# A four-helix minibinder against a bacterial NIPSNAP protein

The target was a bacterial protein of the NIPSNAP family, possibly a single domain of it.

Target sequence: MLKWKVAAILGVAFGLAGTMWGYAQQRQAPRFYELRTYTASPDRMDKLLARFRNHTTKLFEKHGMTNIGYWTAANGENADRTLIYIMAYPSREAREASWKAFGADPVWQKVAADSQADGVRLAEKVESRYMVPTDFSPMK

The site ran along a helical stretch of the target from R95 to Q116, which carried the aromatics W99, F102 and W108. It continued through the loop from A117 to R121 and took in the strand residues R36, E124 and V126.

Starting binder, 92 residues: GKEFAEKIKKLFINFVKRLADKLSPEQRKQLEGFISEFKKIIEGIDSNNSEEEAKKILLRLIYYLEAYFEGNEDFEDFFSKSLDEIEEILKQ

Predicted structure:
Amino acid sequence: MLKWKVAAILGVAFGLAGTMWGYAQQRQAPRFYELRTYTASPDRMDKLLARFRNHTTKLFEKHGMTNIGYWTAANGENADRTLIYIMAYPSREAREASWKAFGADPVWQKVAADSQADGVRLAEKVESRYMVPTDFSPMK
Amino acid sequence: GKEFAEKIKKLFINFVKRLADKLSPEQRKQLEGFISEFKKIIEGIDSNNSEEEAKKILLRLIYYLEAYFEGNEDFEDFFSKSLDEIEEILKQ
């Protein structure tokens, strides 16, 4: 008698807390997203990818930028020299602050310069597009 | 040679002047120390530096400045175009 009443009360409390937690997560303000497209210089794609793999992705997280995904292009001009990635930020303002902090980081400045010490840029072109989720996006 | 060293110095000075014209007062204050130090490095280039060494010094200093502006749309375009021009001149 007493054990099942206590278990029922705890089960309801945990259920309500779990429901409130899930609901609160769904109510969070949508994040701000950025799609960035790098065209590597000829013969520099492997080095560009290595810089991201070994350094840039970690430095992004250090400065409050969330790695969503990294792709190479599957078609189009220069597909084998095209890196596409998506970042998320809490807001447009957070994005500006994060990139400013990233650029000012001496670790990043040294990584960028060292990776191009032979005088050849790893990326000859960088493009950016800001994105906000629609109400039907699973990712917000 | 001497002519190539002067070419490198002119390229850097012209680049920094154009960069400075785009900087906000806050950015100028933040970068003035780096720019001053980089000018000293460039002025140290002479006929004892090979053309390849001088090119690498120039481009490395520009890459340091570019890294500071990573993620800034206006400056990303500025650096891309400036580097395209500089690289074209260095091929001549």

All structures and effects reported here came from computational prediction, and none was measured.

In the starting model, binder helix 3 lay along the target's helical stretch and loop. Binder E70, just past that helix, met the aromatics, and helix 4 offered acidic side chains to target R36 and R121. A script chose the mutations, all in the binder. Each mutant was built on and compared with the incumbent, the best design up to that point.

## Helix 3 along the target's helix and loop

The mutant Q30H, E52Q, Y63I, G71L ranked far lower than the starting design. Binder Y63 had rested against target Q116, G119 and R121 and hydrogen-bonded to the loop backbone, while G71 had made a backbone hydrogen bond to target R95. Q30 and E52 had contributed little or nothing directly. The mutant could not be placed reliably, so losing the ring and crowding the glycine position were only plausible causes.

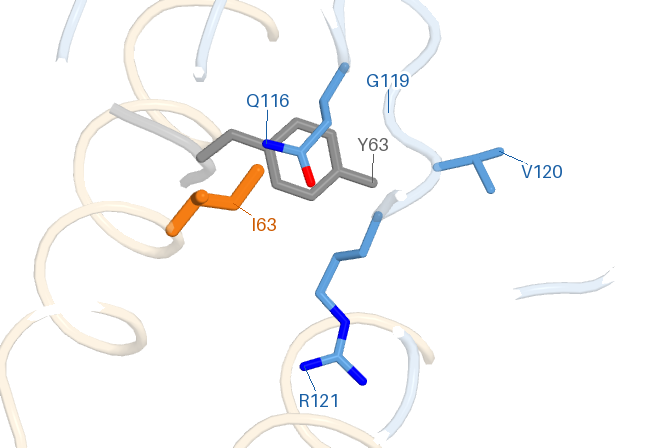
Y63I beside target Q116, G119, V120 and R121, with the old side chain gray, the new one orange and target residues blue. These views use one predicted model apiece and draw its polar contacts as dashes; only those that persist from model to model count as bonds in the text.

R18K, A67P, Y68F and S82A together also ranked far worse, and gave no dependable model of the complex. Binder A67 had sat against target W108 and Q109, with a backbone hydrogen bond to W108, and Y68 had leaned on target A104. Neither R18 nor S82 had a stable partner. Proline lacks the amide hydrogen that a helix needs, which made A67P the likeliest suspect.

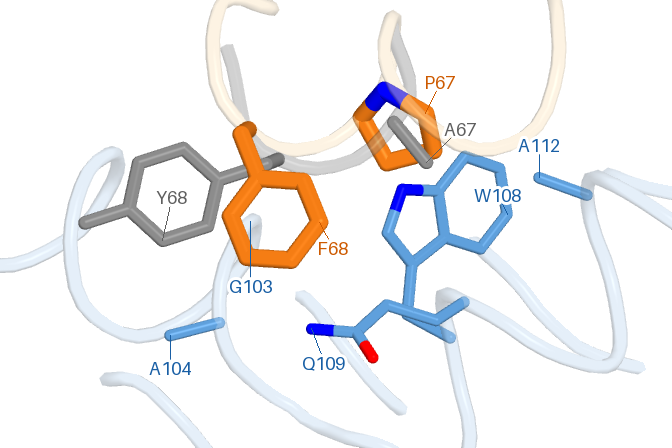
A67P and Y68F near target A104, W108 and Q109.

The combination L59Y, Y63H, E73D, E76Q was predicted to be very harmful. Binder Y59 still covered target G119, but H63 kept only Q116 and gave up the tyrosine's hold on G119 and R121. Q76 exchanged a salt bridge with target R36 for contact with V126, and position 73 stayed marginal. Binder K56 also left target D118, suggesting a general loosening along the loop.

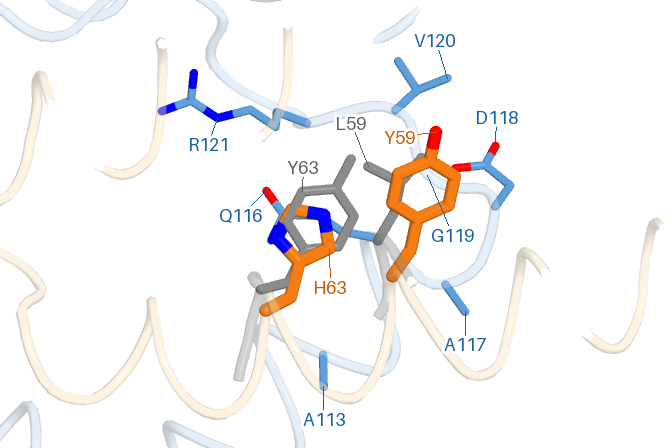
Y63H and L59Y with target Q116, D118, G119 and R121.

## The binder loop at the aromatic patch

E70A, on its own, ranked higher and became the incumbent. The glutamate had formed a salt bridge with target R36 and a hydrogen bond with Y38, while lying against W99, F102 and W108. Alanine dropped the polar bonds and kept the aromatic contacts. Stripping water from a carboxylate beside those rings may have cost more than the bonds repaid in this background.

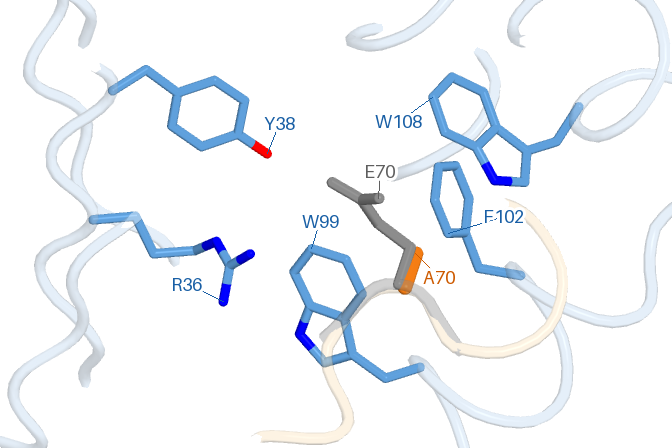
E70A among target R36, Y38, W99, F102 and W108.

A mutant carrying R60K, Y64L, A70V and E87Q ranked lower. Binder V70 touched the same aromatics as alanine, but the other positions lost ground. K60 reached only target A117, where arginine had held A113 and paired with D114. L64 kept target A113 without Q109 or K110, and Q87 no longer paired with target R121. These losses offered a better explanation than the valine did.

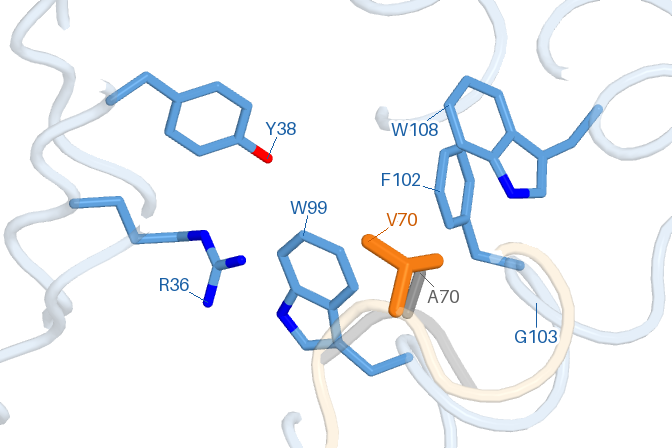
A70V facing target W99, F102 and W108.

## Helix 3 and its surroundings

With Y63F, A67N, Y68F and D84T, the design ranked far worse. Binder F63 still lay on the target loop, though without the hydroxyl's hydrogen bonds. N67 lost the backbone bond to target W108 and merely grazed it, F68 left target A104, and T84 could not replace the salt bridge to target R121. Binder R60 also let go of target A113 and D114, as though the larger residue at 67 had lifted the helix.

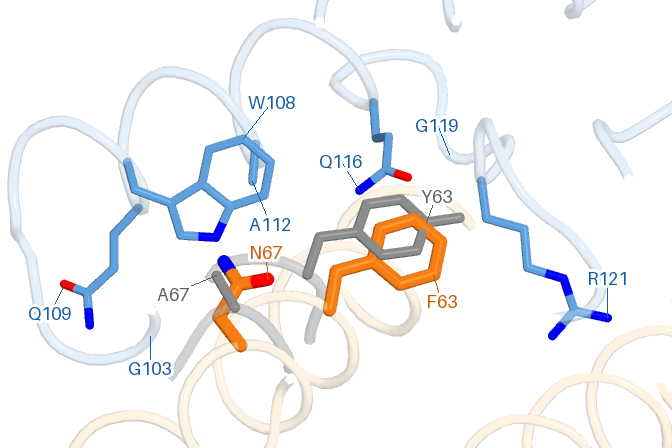
Y63F and A67N with target W108, Q109, Q116, G119 and R121.

E32S was predicted to be harmless, leaving the rank about the same, and was not kept. Neither side chain at this helix 2 position engaged the target.

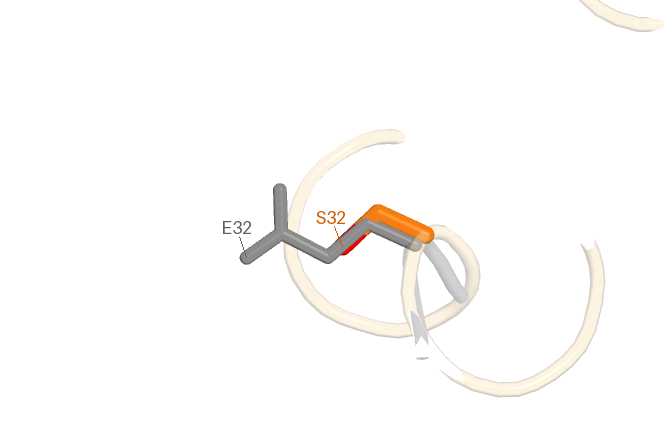
E32S, with no target residue close enough to be drawn.

The set R60M, Y63V, A67G, A70L ranked far below the incumbent, and the binder shifted on the site. Binder M60 had no charge to offer target D114, and the short V63 lost target G119. G67 kept the backbone bond to target W108 but none of alanine's packing, while L70 touched target W99 and W108 without F102. With several supports altered at once, none could be blamed alone.

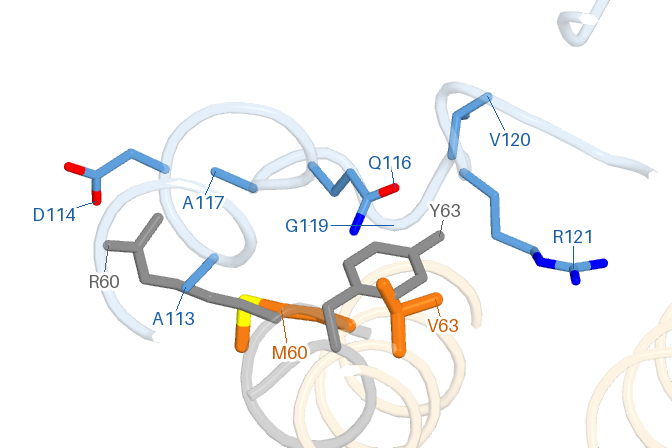
Y63V and R60M near target A113, D114, Q116, G119 and R121.

L59Y, R60L, A67L and E87K were jointly predicted to be very harmful, and no trustworthy binding arrangement emerged. In the incumbent, binder L59 had covered target G119, R60 and E87 had paired with target D114 and R121, and A67 had fitted closely against target W108. The mutations removed one charge, reversed another and added bulk at close contacts, any of which could have mattered.

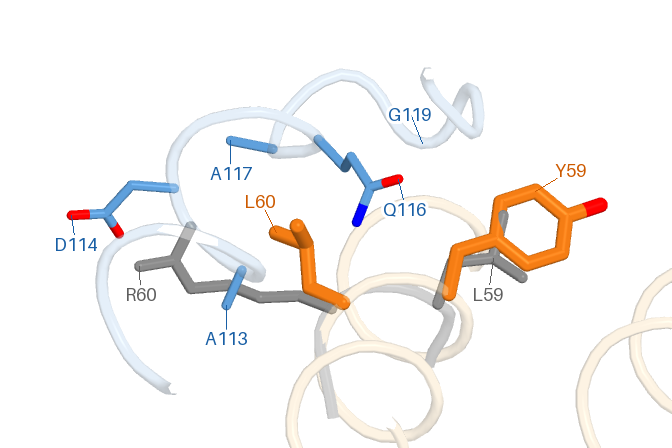
R60L and L59Y, laid onto the earlier design's pose, near target A113, D114 and G119.

The mutant E26S, A70F, E73I, E87W likewise ranked far lower, with its position on the target unresolved. Binder E26 and E87 had formed salt bridges with target K100 and R121, whereas E73 had no lasting partner. A phenylalanine at 70 might seem suited to an aromatic patch, but there may have been no room for another ring.

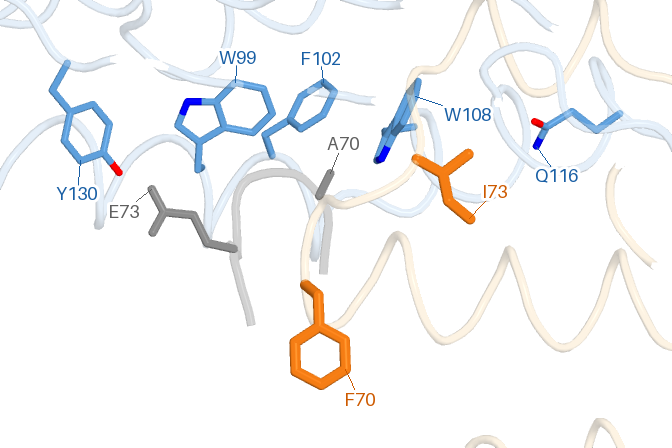
A70F and E73I, laid onto the earlier design's pose, with target W99, F102, W108 and Y130.

K56R left the rank essentially unchanged. The binder's arginine lay against target D118 as lysine had, and added a hydrogen bond to its backbone. The extra bond brought no evident gain, so the incumbent kept K56.

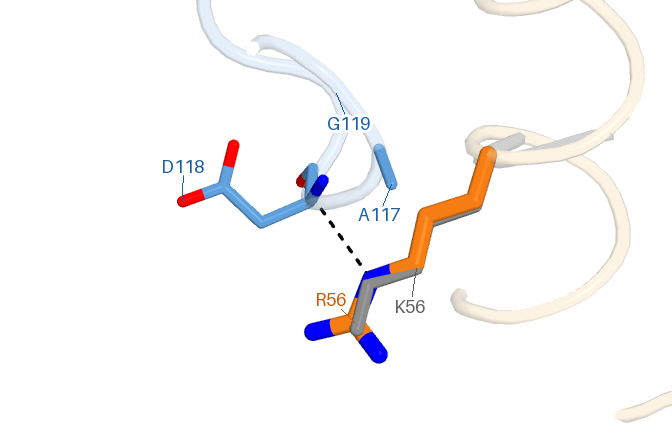
K56R beside target A117, D118 and G119.

## Helices 3 and 4 around target R121

L11A, L31V, Y63F and L83Y together ranked better, and all four passed into the new incumbent. Binder positions 11 and 31 stayed clear of the target. F63 preserved the packing on target Q116, G119 and R121 while losing the hydrogen bonds. Y83 lay against target R121, as leucine had, and added a hydrogen bond to the G119 backbone, so a hydroxyl now reached the loop from helix 4.

Binder S80 also gained hydrogen bonds to target R121, while E87 lost its salt bridge there and R60 lost its bond to the target A113 backbone. The rearrangement around R121 was a plausible source of the gain, but no single mutation could be credited.

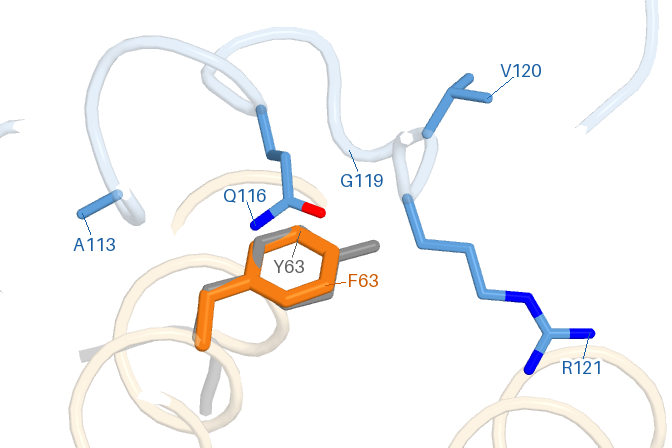
Y63F against target Q116, G119, V120 and R121.

E76R was predicted to be harmless despite reversing a charge, and the incumbent stood. The salt bridge to target R36 gave way to an arginine close to the like-charged R36 and R95. The new side chain rested on target V126, and binder E73 picked up target Y130. Either these contacts compensated or the salt bridge had been worth little.

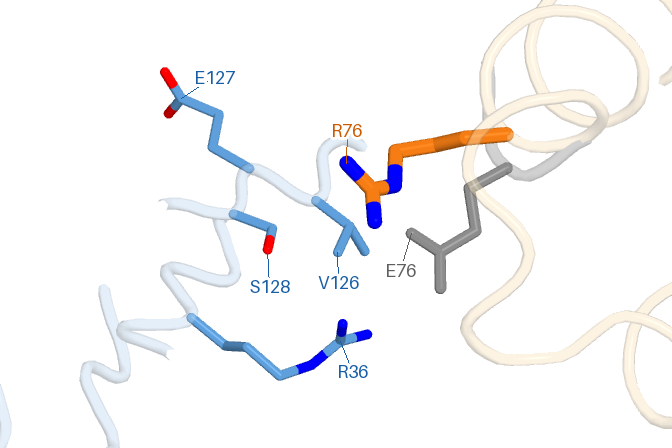
E76R near target R36, V126 and S128.

For Q30R, L59R, R60E and Y83E, the prediction was a far lower rank. Binder E60 now faced target D114 with the same charge, as R30 did target K100. R59 still touched target G119. E83 formed a salt bridge with target R121 but lost the tyrosine's bond to G119, and binder S80 released R121. Repulsion and the missing ring probably outweighed the new pairing.

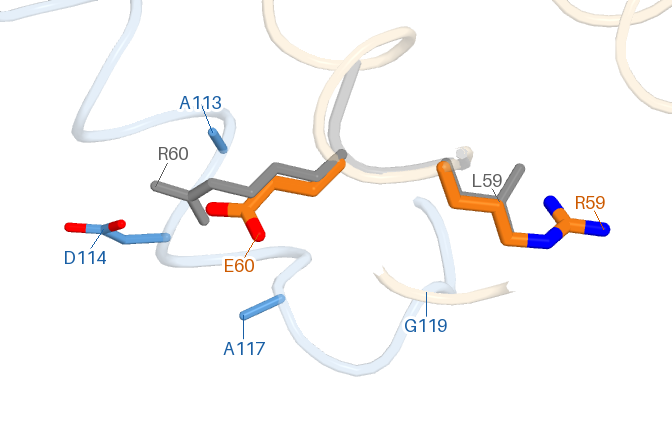
R60E and L59R with target A113, D114 and G119.

The mutant Q30E, F34L, A70E, E88K ranked level with the incumbent and was not carried forward. Binder E30 gained a salt bridge to target K100, while L34 and K88 stayed off the target. The restored E70 again met target Y38 and the aromatic patch, though without its R36 salt bridge, and binder S80 lost target R121. Gains elsewhere may have masked a cost at 70, or alanine's advantage may have depended on the background.

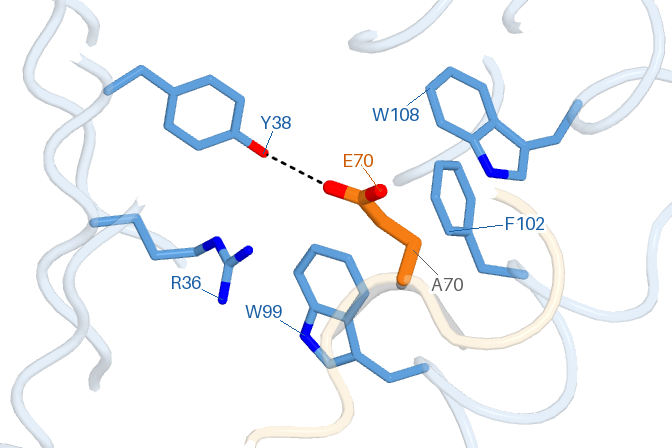
A70E among target R36, Y38, W99, F102 and W108.

Combining L59N, F63Q, Y83I and E87S gave a much worse rank. Binder N59 only brushed target G119, and Q63 moved toward target A113 and Q116, leaving G119 and R121. I83 still touched target R121 but could not hydrogen-bond to G119, and position 87 had already been marginal. The target loop had lost much of its nonpolar cover, which a new bond from Q63 to the Q116 backbone apparently could not replace.

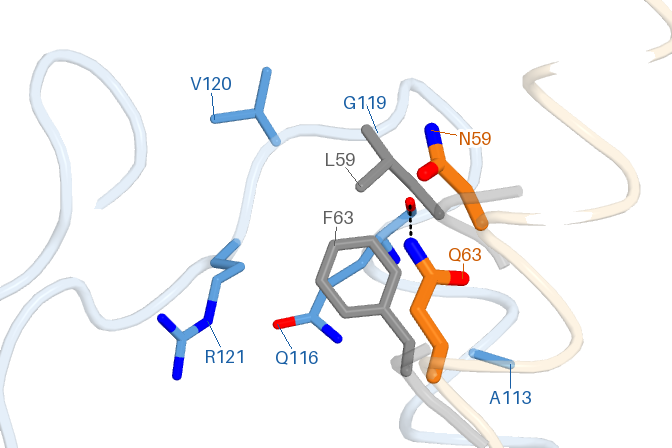
F63Q and L59N near target A113, Q116, G119 and R121.

F34L, A67I, E76Q and Y83H were predicted to do great harm as a group, and the complex could not be modelled with confidence. Binder F34 had only skimmed target Q109 and E76 had paired with target R36, and both positions had tolerated change in other mutants. Suspicion therefore fell on the branched I67, where alanine had fitted against target W108, and on the loss of Y83 from the target loop.

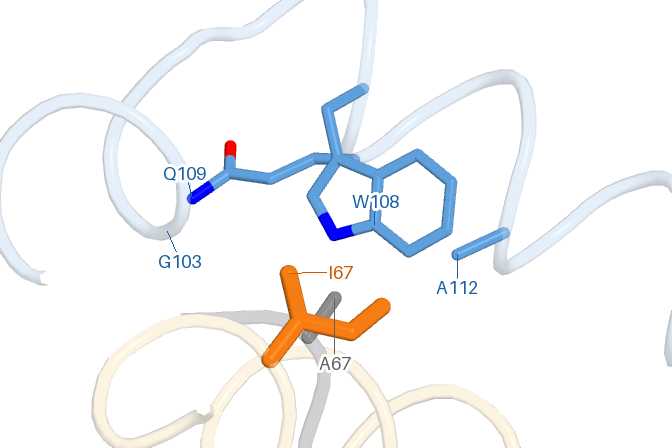
A67I beside target G103, W108, Q109 and A112.

## Helix 1 and the end of helix 3

F12Y made no appreciable difference to the rank and was not adopted. This helix 1 position had no persistent contact with the target, with or without the hydroxyl.

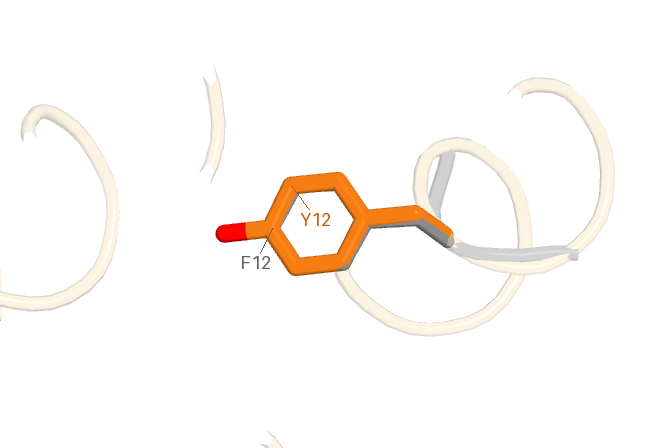
F12Y, with no target residue near enough to be shown.

Y68H was predicted to be harmless but no improvement. The binder's histidine kept the contact with target A104 and added a hydrogen bond to Q109, while binder S80 lost a bond to the target E124 backbone. The smaller ring seemed to serve about as well, and Y68 stayed.

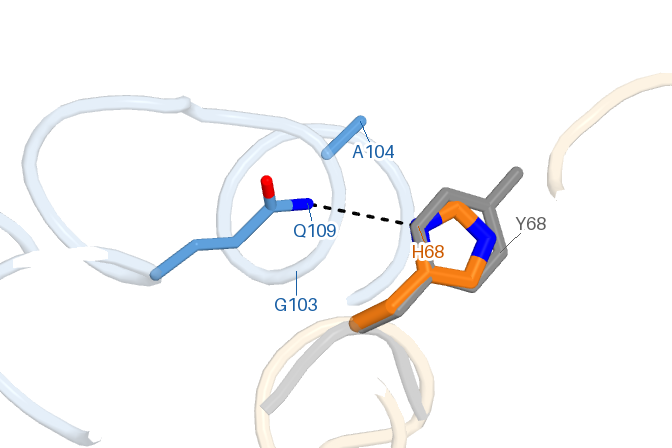
Y68H with target G103, A104 and Q109.

## What the target wants from a binder

The best design carried L11A, L31V, Y63F, E70A and L83Y. It ranked far higher than the starting design, and its interface was predicted with confidence.

Final binder sequence: GKEFAEKIKKAFINFVKRLADKLSPEQRKQVEGFISEFKKIIEGIDSNNSEEEAKKILLRLIFYLEAYFAGNEDFEDFFSKSYDEIEEILKQ

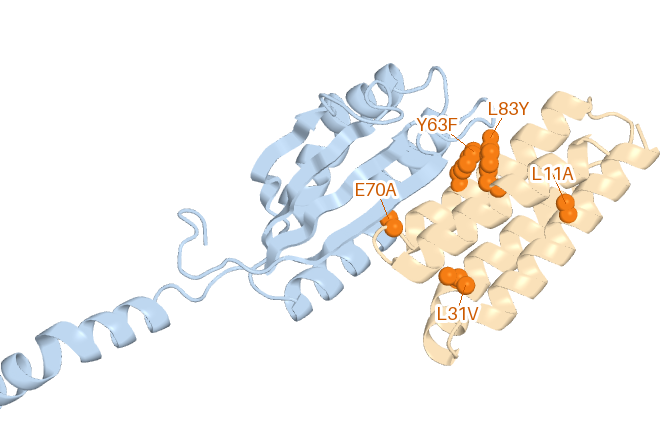
The whole final complex, with the target pale blue, the binder pale orange and the side chains that differ from the start as orange spheres.

The predictions favored small side chains against the target's aromatic patch. Alanine at binder 67 fitted against target W108 and Q109, and every mutant that replaced it ranked far lower, though always with other mutations present. Alanine at 70, facing target W99 and F102, was the only gain traced to a single mutation, although glutamate was tolerated in a later combination. Mutants with larger hydrophobic residues there all ranked lower.

Along the target loop, the predictions favored broad, largely nonpolar cover: leucine at binder 59 over G119, phenylalanine or tyrosine at 63 across Q116, G119 and R121, and tyrosine at 83 reaching both R121 and the G119 backbone. Binder S80 and D84 supplied polar partners for target R121, arginine at 60 paired with target D114, and Y64 covered target Q109 and A113. These preferences also rested on combined mutations.

Binder positions 12, 32, 56, 68 and 76 each accepted the one substitution tested alone, and an added hydrogen bond was not enough to raise the rank. The predictions argued against bulk or proline at 67, smaller or more polar side chains at 63, losing the tyrosine at 83, and giving up the arginine that faced target D114.